Side-chain swaps in a minibinder against a bacterial HPt domain-containing protein

Target sequence: MTLHKPVLPVDLVMKVESALRAAGVESSLSRQAQGELEALREAYTAELPQQLAGIALAVHQLRVAPSSAALRGVVRRCAHRVAGTAGSFGYDDIGDACARIEQGVLSLAHDEGSGWREIEEAASRIAAFTSSGRAAAV

Starting binder sequence: SEKIEKMLKILVKLLKGVWENMPDDEEEDEEYRRRIEKLLREIEEEAEGTEVGEKIKKVIEKAIEKEGGMDIKYLMQVIKKLFELIIEEAA

Predicted starting complex, target first:
Amino acid sequence: MTLHKPVLPVDLVMKVESALRAAGVESSLSRQAQGELEALREAYTAELPQQLAGIALAVHQLRVAPSSAALRGVVRRCAHRVAGTAGSFGYDDIGDACARIEQGVLSLAHDEGSGWREIEEAASRIAAFTSSGRAAAV
Amino acid sequence: SEKIEKMLKILVKLLKGVWENMPDDEEEDEEYRRRIEKLLREIEEEAEGTEVGEKIKKVIEKAIEKEGGMDIKYLMQVIKKLFELIIEEAA
């Protein structure tokens, strides 16, 4: 895998817009709905770095207090949300990394031995996205 | 065409509701559940009489009945399927 992969993923918003155009749906209501979808995509992209920074902070806090069920819950829930949405907005790599953080936290709760390795590997991937992906996404 | 446009508007509201109003625990937040189910049922009602209406009904009823149906990963899959069906009706 290279950091400069040229193929951009097709997201849900792009798929819907392309399909509506192909179907010839051209009303003011349809254009309003398309505009709202574009605004949502832009808002998601603008907020993603802050969400990833929040996950990274929570992972750090959990590392300092690894027995905290509350911190495990925070990390798991925040990672789950990004894992569930990022692919739809074109961020498959980030979604995959957050899914691995989520799985790693679940492994910690069940005292399974690879949990921290998985969390730290995935957290390093979202940190790399924050330093280079922000420039690519903008 | 009027039905398609109304369904699209509601589905965009649903997508916004899922993303913008992410509670700490989707399955334990009754206000969130009620809001999401209301939007799903609005789409279901609008889809009555369309060629894809039965397929849309099945997707929505499954989502409402499913344990874990408010999970954001699952809801995003539901939303994608609903967009596909609405677009199929438009074609």

All structures and outcomes described here were computed from a structural model and remain unverified by measurement.

1. The first mutant had methionine in place of Glu5, which hydrogen-bonded to target Ser27 and touched Leu29, and histidine in place of Asp71, which hydrogen-bonded to target His80. These swaps were predicted to weaken binding greatly. Met5 lay against target Leu29 and Ala33, and His71 against His80, but both hydrogen bonds vanished, a possible cause of the decline. The starting binder remained the best design so far.

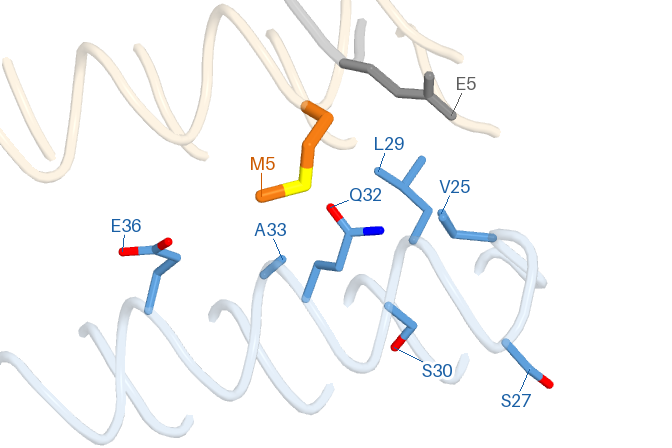
Methionine in place of Glu5 near target Ser27, Leu29 and Ala33, with the old side chain gray, the new one orange and target residues blue. Only one of the repeated predictions is pictured each time, with dashes for its possible hydrogen bonds; some don't hold up in repeat predictions, and the text doesn't count them.

2. In helix 4, isoleucine replaced both Lys73, which rested on target His80, Ala83 and Gly84, and Met76, which touched target Thr85. Following these swaps, the binder was expected to bind far less tightly. No reliable placement emerged; stiff, branched isoleucine may have lacked the reach of the original side chains.

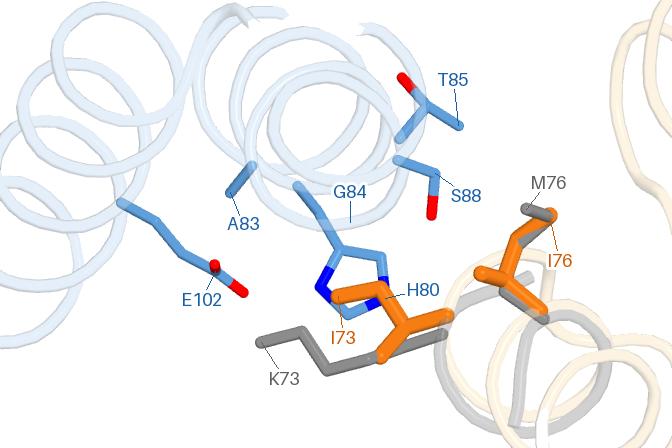
Isoleucines at 73 and 76, with target His80, Gly84 and Thr85.

3. Aspartate took the place of Glu5, beside target Ser27 and Leu29, and glutamate that of Ile72, which lay against target Arg81 and Thr85. Modelled with the target, this mutant seemed a much weaker binder and had no dependable position. Burying a charge where isoleucine had fitted could have been costly.

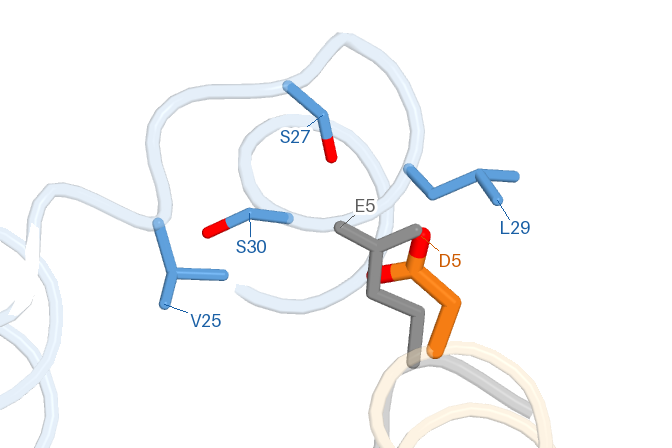
Aspartate in place of Glu5, with target Ser27 and Leu29.

4. Alanine replaced Glu20, which only grazed target Leu40, and leucine replaced Ile72, the neighbor of target Arg81 and Thr85. The swaps were predicted to weaken binding sharply, and the model could not place the binder confidently. Since Glu20 made so little contact, isoleucine's particular shape may have mattered.

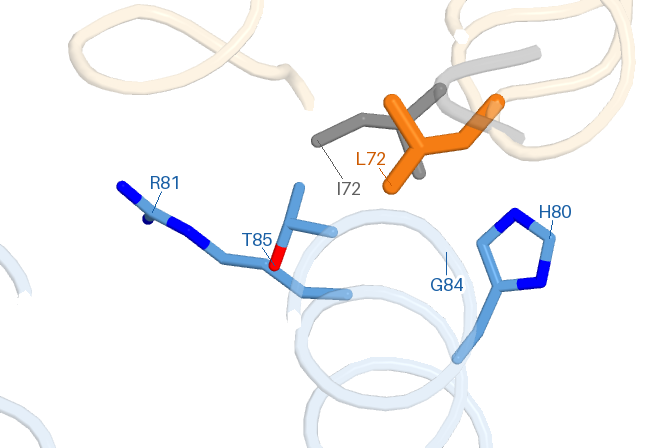
Leucine in place of Ile72, with target Arg81 and Thr85.

5. This mutant had arginine in place of Leu8, which touched target Leu20, and proline in place of Phe83, which covered target Leu12, Val16 and Leu37. It was expected to bind far less tightly, and its position was uncertain. Arginine brought charge to a hydrophobic surface, while proline probably disrupted helix 4.

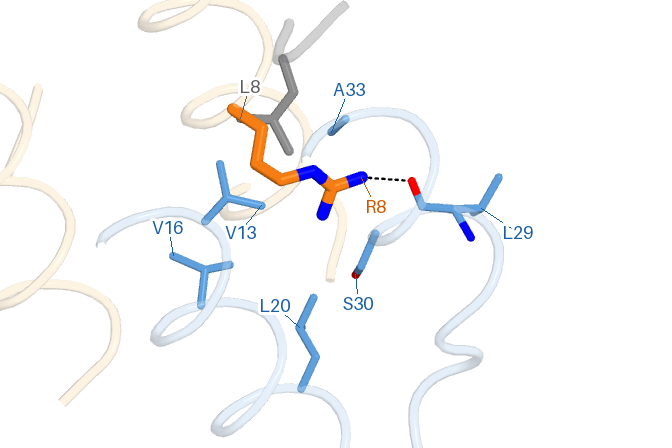
Arginine in place of Leu8, with target Val16 and Leu20.

6. Proline replaced Ile72, next to target Arg81 and Thr85, and serine replaced Lys73, next to target His80, Ala83 and Gly84. The modelled mutant appeared a much weaker binder, with no convincing fit. Two smaller side chains probably left this patch poorly covered.

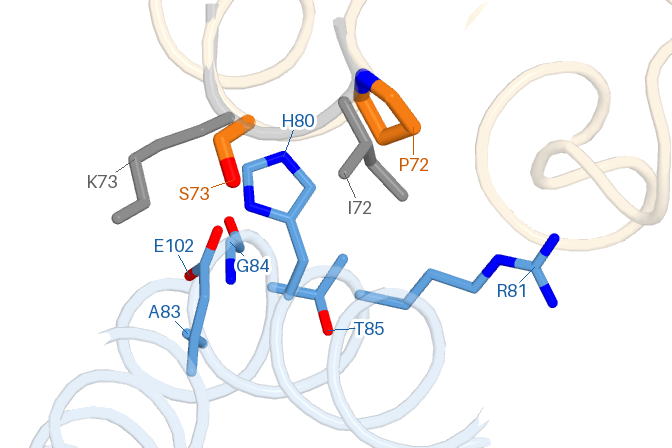
Pro72 and Ser73, laid onto the earlier design's pose, with target His80, Arg81 and Thr85.

7. Arginine stood in place of Trp19, which contacted target Ala43, Tyr44, Glu47 and Thr85, and alanine in place of Ile87, which contacted target Val16 and Ala19. The swaps left predicted binding about as it was and were not kept. The binder shifted, and Arg19 lay against target Tyr44 and formed a salt bridge with Glu47, perhaps offsetting the lost hydrophobic bulk.

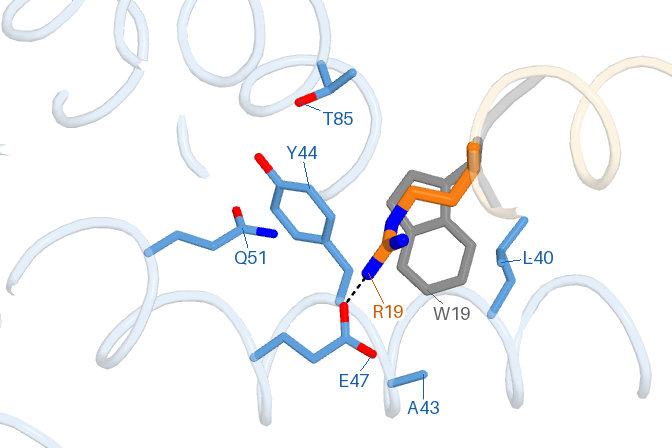
Arginine in place of Trp19, with target Tyr44 and Glu47.

8. Leucine replaced Lys16, which formed a salt bridge with target Glu36 and touched Leu40, and glycine replaced Ala90, at the fringe of target Ala23 and Val25. The binder was then expected to bind about as tightly as the best design so far, which was retained. Leu16 still touched both target neighbors, suggesting that the salt bridge was dispensable.

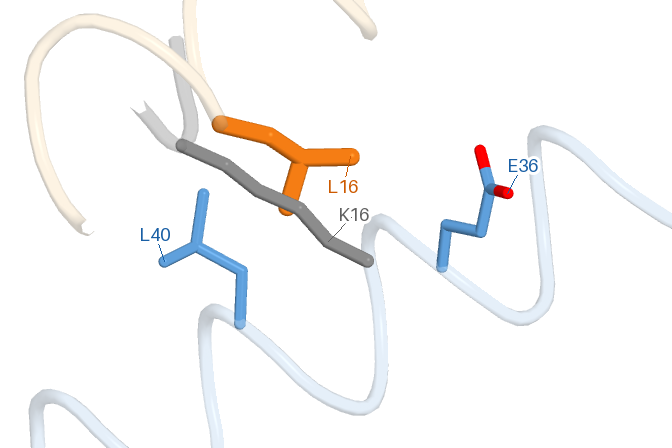
Leucine in place of Lys16, with target Glu36 and Leu40.

9. Serine took the place of Asp71, the hydrogen-bond partner of target His80, and tyrosine that of Ile79, which just brushed target Leu12. In the model, this mutant seemed a far weaker binder and could not be positioned reliably. Both replacements of Asp71 had now accompanied steep declines, although bulky tyrosine might also have disturbed the binder's fold.

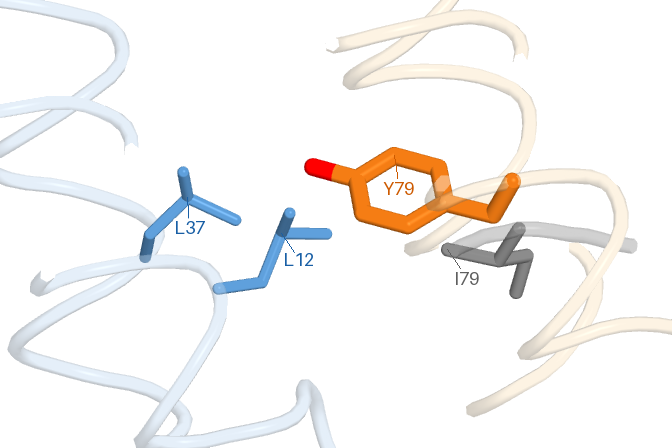
Tyrosine in place of Ile79, with target Leu12 and Leu37.

10. Phenylalanine replaced Met76, which touched target Thr85, and arginine replaced Lys80, which touched target Leu12. These swaps were predicted to strengthen binding, and the mutant became the best design so far. Phe76 spread across target Thr85, Ser88 and Phe89, while Arg80 kept Leu12 and hydrogen-bonded to Ser88. The broad ring and the longer reach of arginine could each have helped.

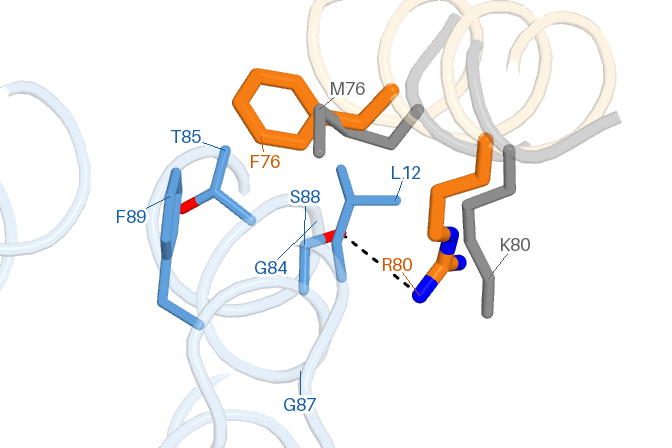
Phe76 and Arg80, with target Leu12, Thr85, Ser88 and Phe89.

11. With Phe76 and Arg80 carried forward, phenylalanine replaced Leu8, beside target Leu20, and glutamate replaced Asp25, a loop residue without lasting target contact. The binder was then expected to bind far less tightly. Phe8 touched target Val16 as well as Leu20, but binder Arg80 lost its hydrogen bond and binder Lys9 its contacts with target Leu29 and Glu36. The ring may have been too bulky.

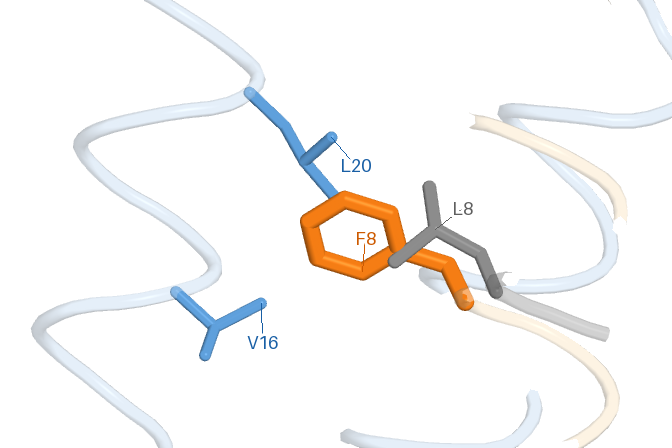
Phenylalanine in place of Leu8, with target Val16 and Leu20.

12. This mutant had leucine in place of Glu5, which hydrogen-bonded to target Ser27 and touched Leu29, and serine in place of Asp24, which made a backbone hydrogen bond to target Arg81. Modelled in complex, it seemed a stronger binder and became the best design so far. Leu5 lay against target Leu29 and Ser30, while Ser24 scarcely reached Arg81. Binder Leu8 and Phe83 both gained target Ala19, so better hydrophobic packing was a plausible cause. This suggested that the first mutant had suffered more from losing Asp71 than Glu5.

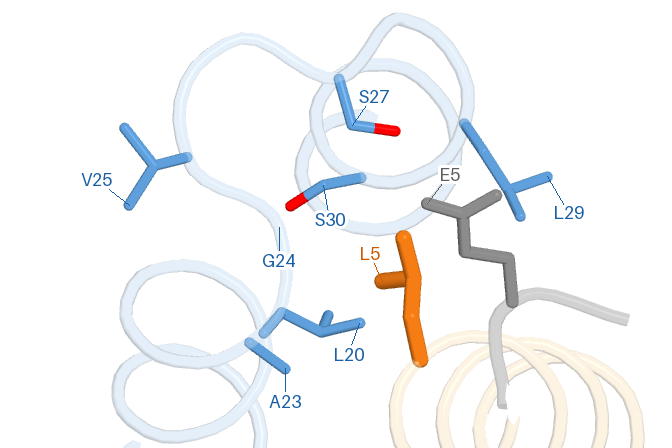
Leucine in place of Glu5, with target Ser27, Leu29 and Ser30.

13. In the design now carrying Leu5 and Ser24, alanine replaced Leu5, which touched target Leu29 and Ser30, and proline replaced Ile72, which touched target Arg81 and Thr85. The swaps were predicted to weaken binding greatly. Ala5 made only glancing contacts, and the binder moved, bringing its Pro72 and Trp19 against target Pro6. Shrinking two anchors at once probably unseated it.

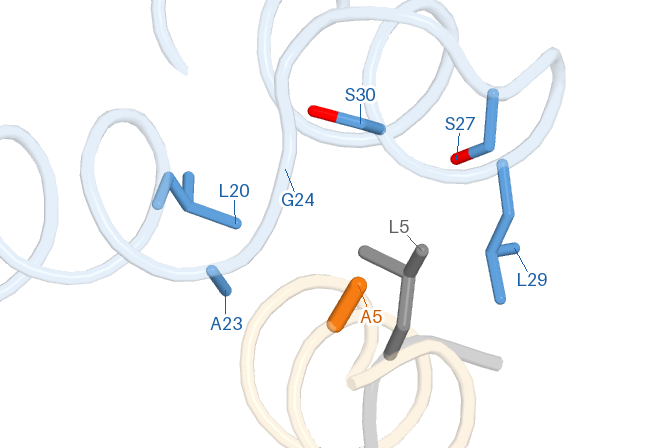
Alanine in place of Leu5, with target Leu20, Leu29 and Ser30.

14. Phenylalanine replaced Leu8, which lay on target Ala19 and Leu20, and threonine replaced Val12, which lay on target Leu37. The binder was then expected to bind less tightly. Thr12 kept its contact and Phe8 added target Val16, but the binder shifted and its Arg80 again lost the hydrogen bond to target Ser88. Crowding by the ring, or threonine's polar hydroxyl, might have been responsible.

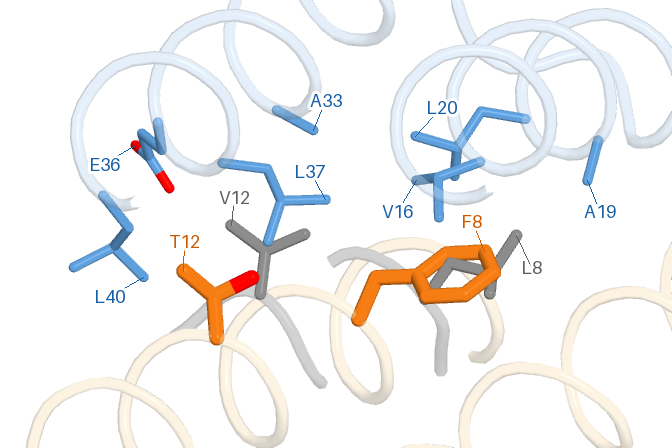
Phe8 and Thr12, with target Val16, Ala19, Leu20 and Leu37.

15. Phenylalanine stood in place of Trp19, now against target Leu40 and Tyr44, and isoleucine in place of Lys73, against target His80 and Gly84. The modelled mutant appeared a much weaker binder, without a trustworthy placement. Position 19 had tolerated arginine, whereas every swap of Lys73 had accompanied a large decline, making Ile73 the likelier cause.

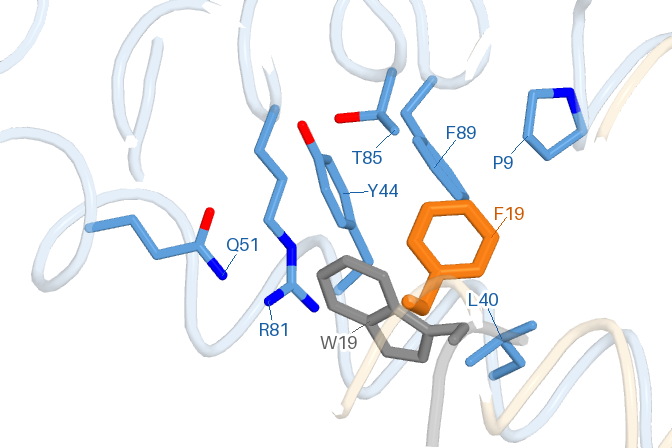
Phenylalanine in place of Trp19, with target Leu40 and Tyr44.

16. In the loop after helix 1, aspartate replaced Met22, which rested on target Arg81, and glutamate replaced Pro23, which made a backbone hydrogen bond to it. The swaps were predicted to weaken binding sharply. The binder shifted, and neither new residue held a target contact, despite their charge being opposite to arginine's. The loop's shape and packing probably mattered more.

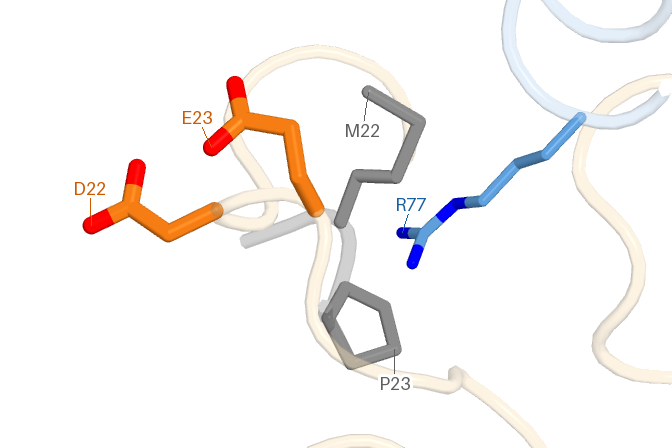
Asp22 and Glu23 with target Arg77, the old binder laid onto the new pose.

17. Glutamine replaced both Met22, against target Arg81, and Ser24, which only skimmed that residue. The binder was expected to bind about as tightly as before, and the swaps were not kept. Gln22 preserved the contact, perhaps because it resembled methionine in length and lack of charge, while Gln24 merely brushed target Arg77.

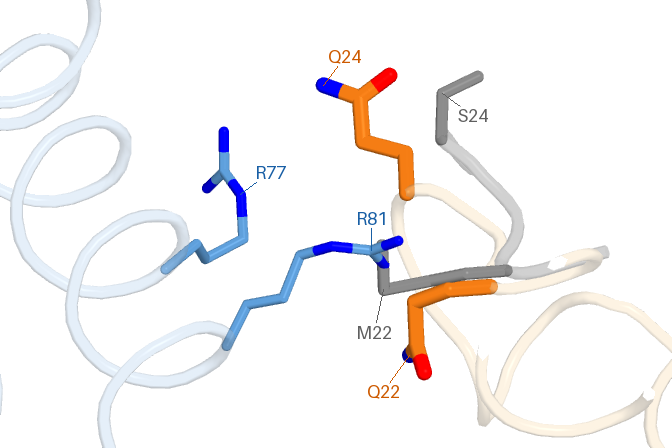
Glutamines at 22 and 24, with target Arg77 and Arg81.

18. This mutant had lysine in place of Ser24, at the edge of target Arg81, and leucine in place of Phe76, which covered target Thr85, Ser88 and Phe89. In the model it seemed a far weaker binder, with no settled position. Leucine offered less surface than the ring, and nearby target arginines may have repelled the lysine.

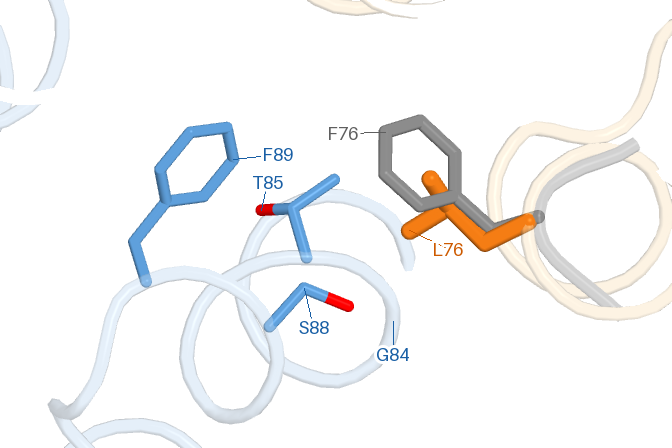
Leucine in place of Phe76, with target Thr85, Ser88 and Phe89.

19. Isoleucine replaced Val12, which touched target Leu37, and leucine replaced Phe83, which touched target Leu12, Lys15, Val16 and Ala19. The swaps left predicted binding essentially unchanged and were not kept. Ile12 added target Val16, Leu20 and Ala33, whereas Leu83 retained only Lys15 and Val16, so gain and loss may have cancelled.

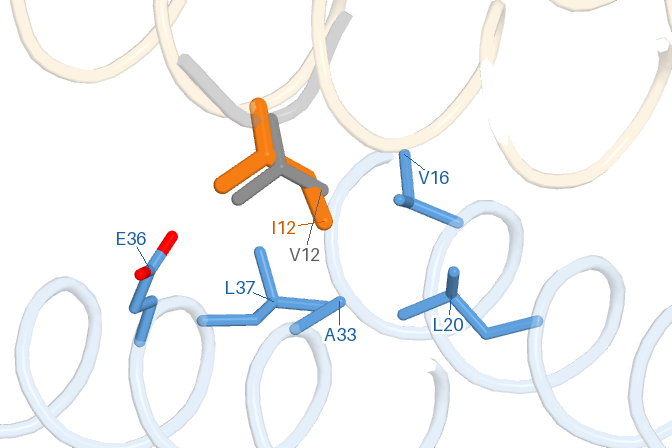
Isoleucine in place of Val12, with target Val16, Leu20, Ala33 and Leu37.

The best design overall was mutant 12, carrying Leu5, Ser24, Phe76 and Arg80. It was predicted to bind far more tightly than the starting binder, through a confidently modelled interface.

Final binder sequence: SEKILKMLKILVKLLKGVWENMPSDEEEDEEYRRRIEKLLREIEEEAEGTEVGEKIKKVIEKAIEKEGGMDIKYLFQVIRKLFELIIEEAA

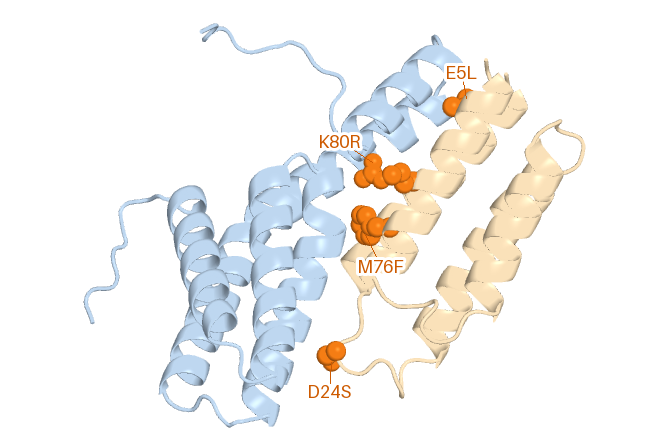
The final complex, with the target pale blue, the binder pale orange and side chains differing from the start as orange spheres.

Because swaps came in pairs, the preferences of single positions remained inferences. The predictions favored hydrophobic side chains of moderate size along binder helix 1: leucine at 5 against target Leu29 and Ser30, leucine at 8 against Ala19 and Leu20, and valine or isoleucine at 12 against Leu37. Binder position 19 accepted tryptophan or arginine against target Tyr44, and the loop did best with Pro23 and a long, uncharged residue at 22 beside target Arg81.

In and just before helix 4, the predictions favored Asp71 hydrogen-bonded to target His80, Ile72 against Arg81 and Thr85, and Lys73 across His80 and Gly84. They also favored an aromatic ring at binder position 76 over target Thr85, Ser88 and Phe89, arginine at 80 reaching Ser88, and a sizeable hydrophobic residue at 83 over Lys15 and Val16. They argued against replacing binder residues 71 to 73, and against bulk or charge at 8, acidic residues at 22 and 23, isoleucine or leucine at 76, and proline within helix 4.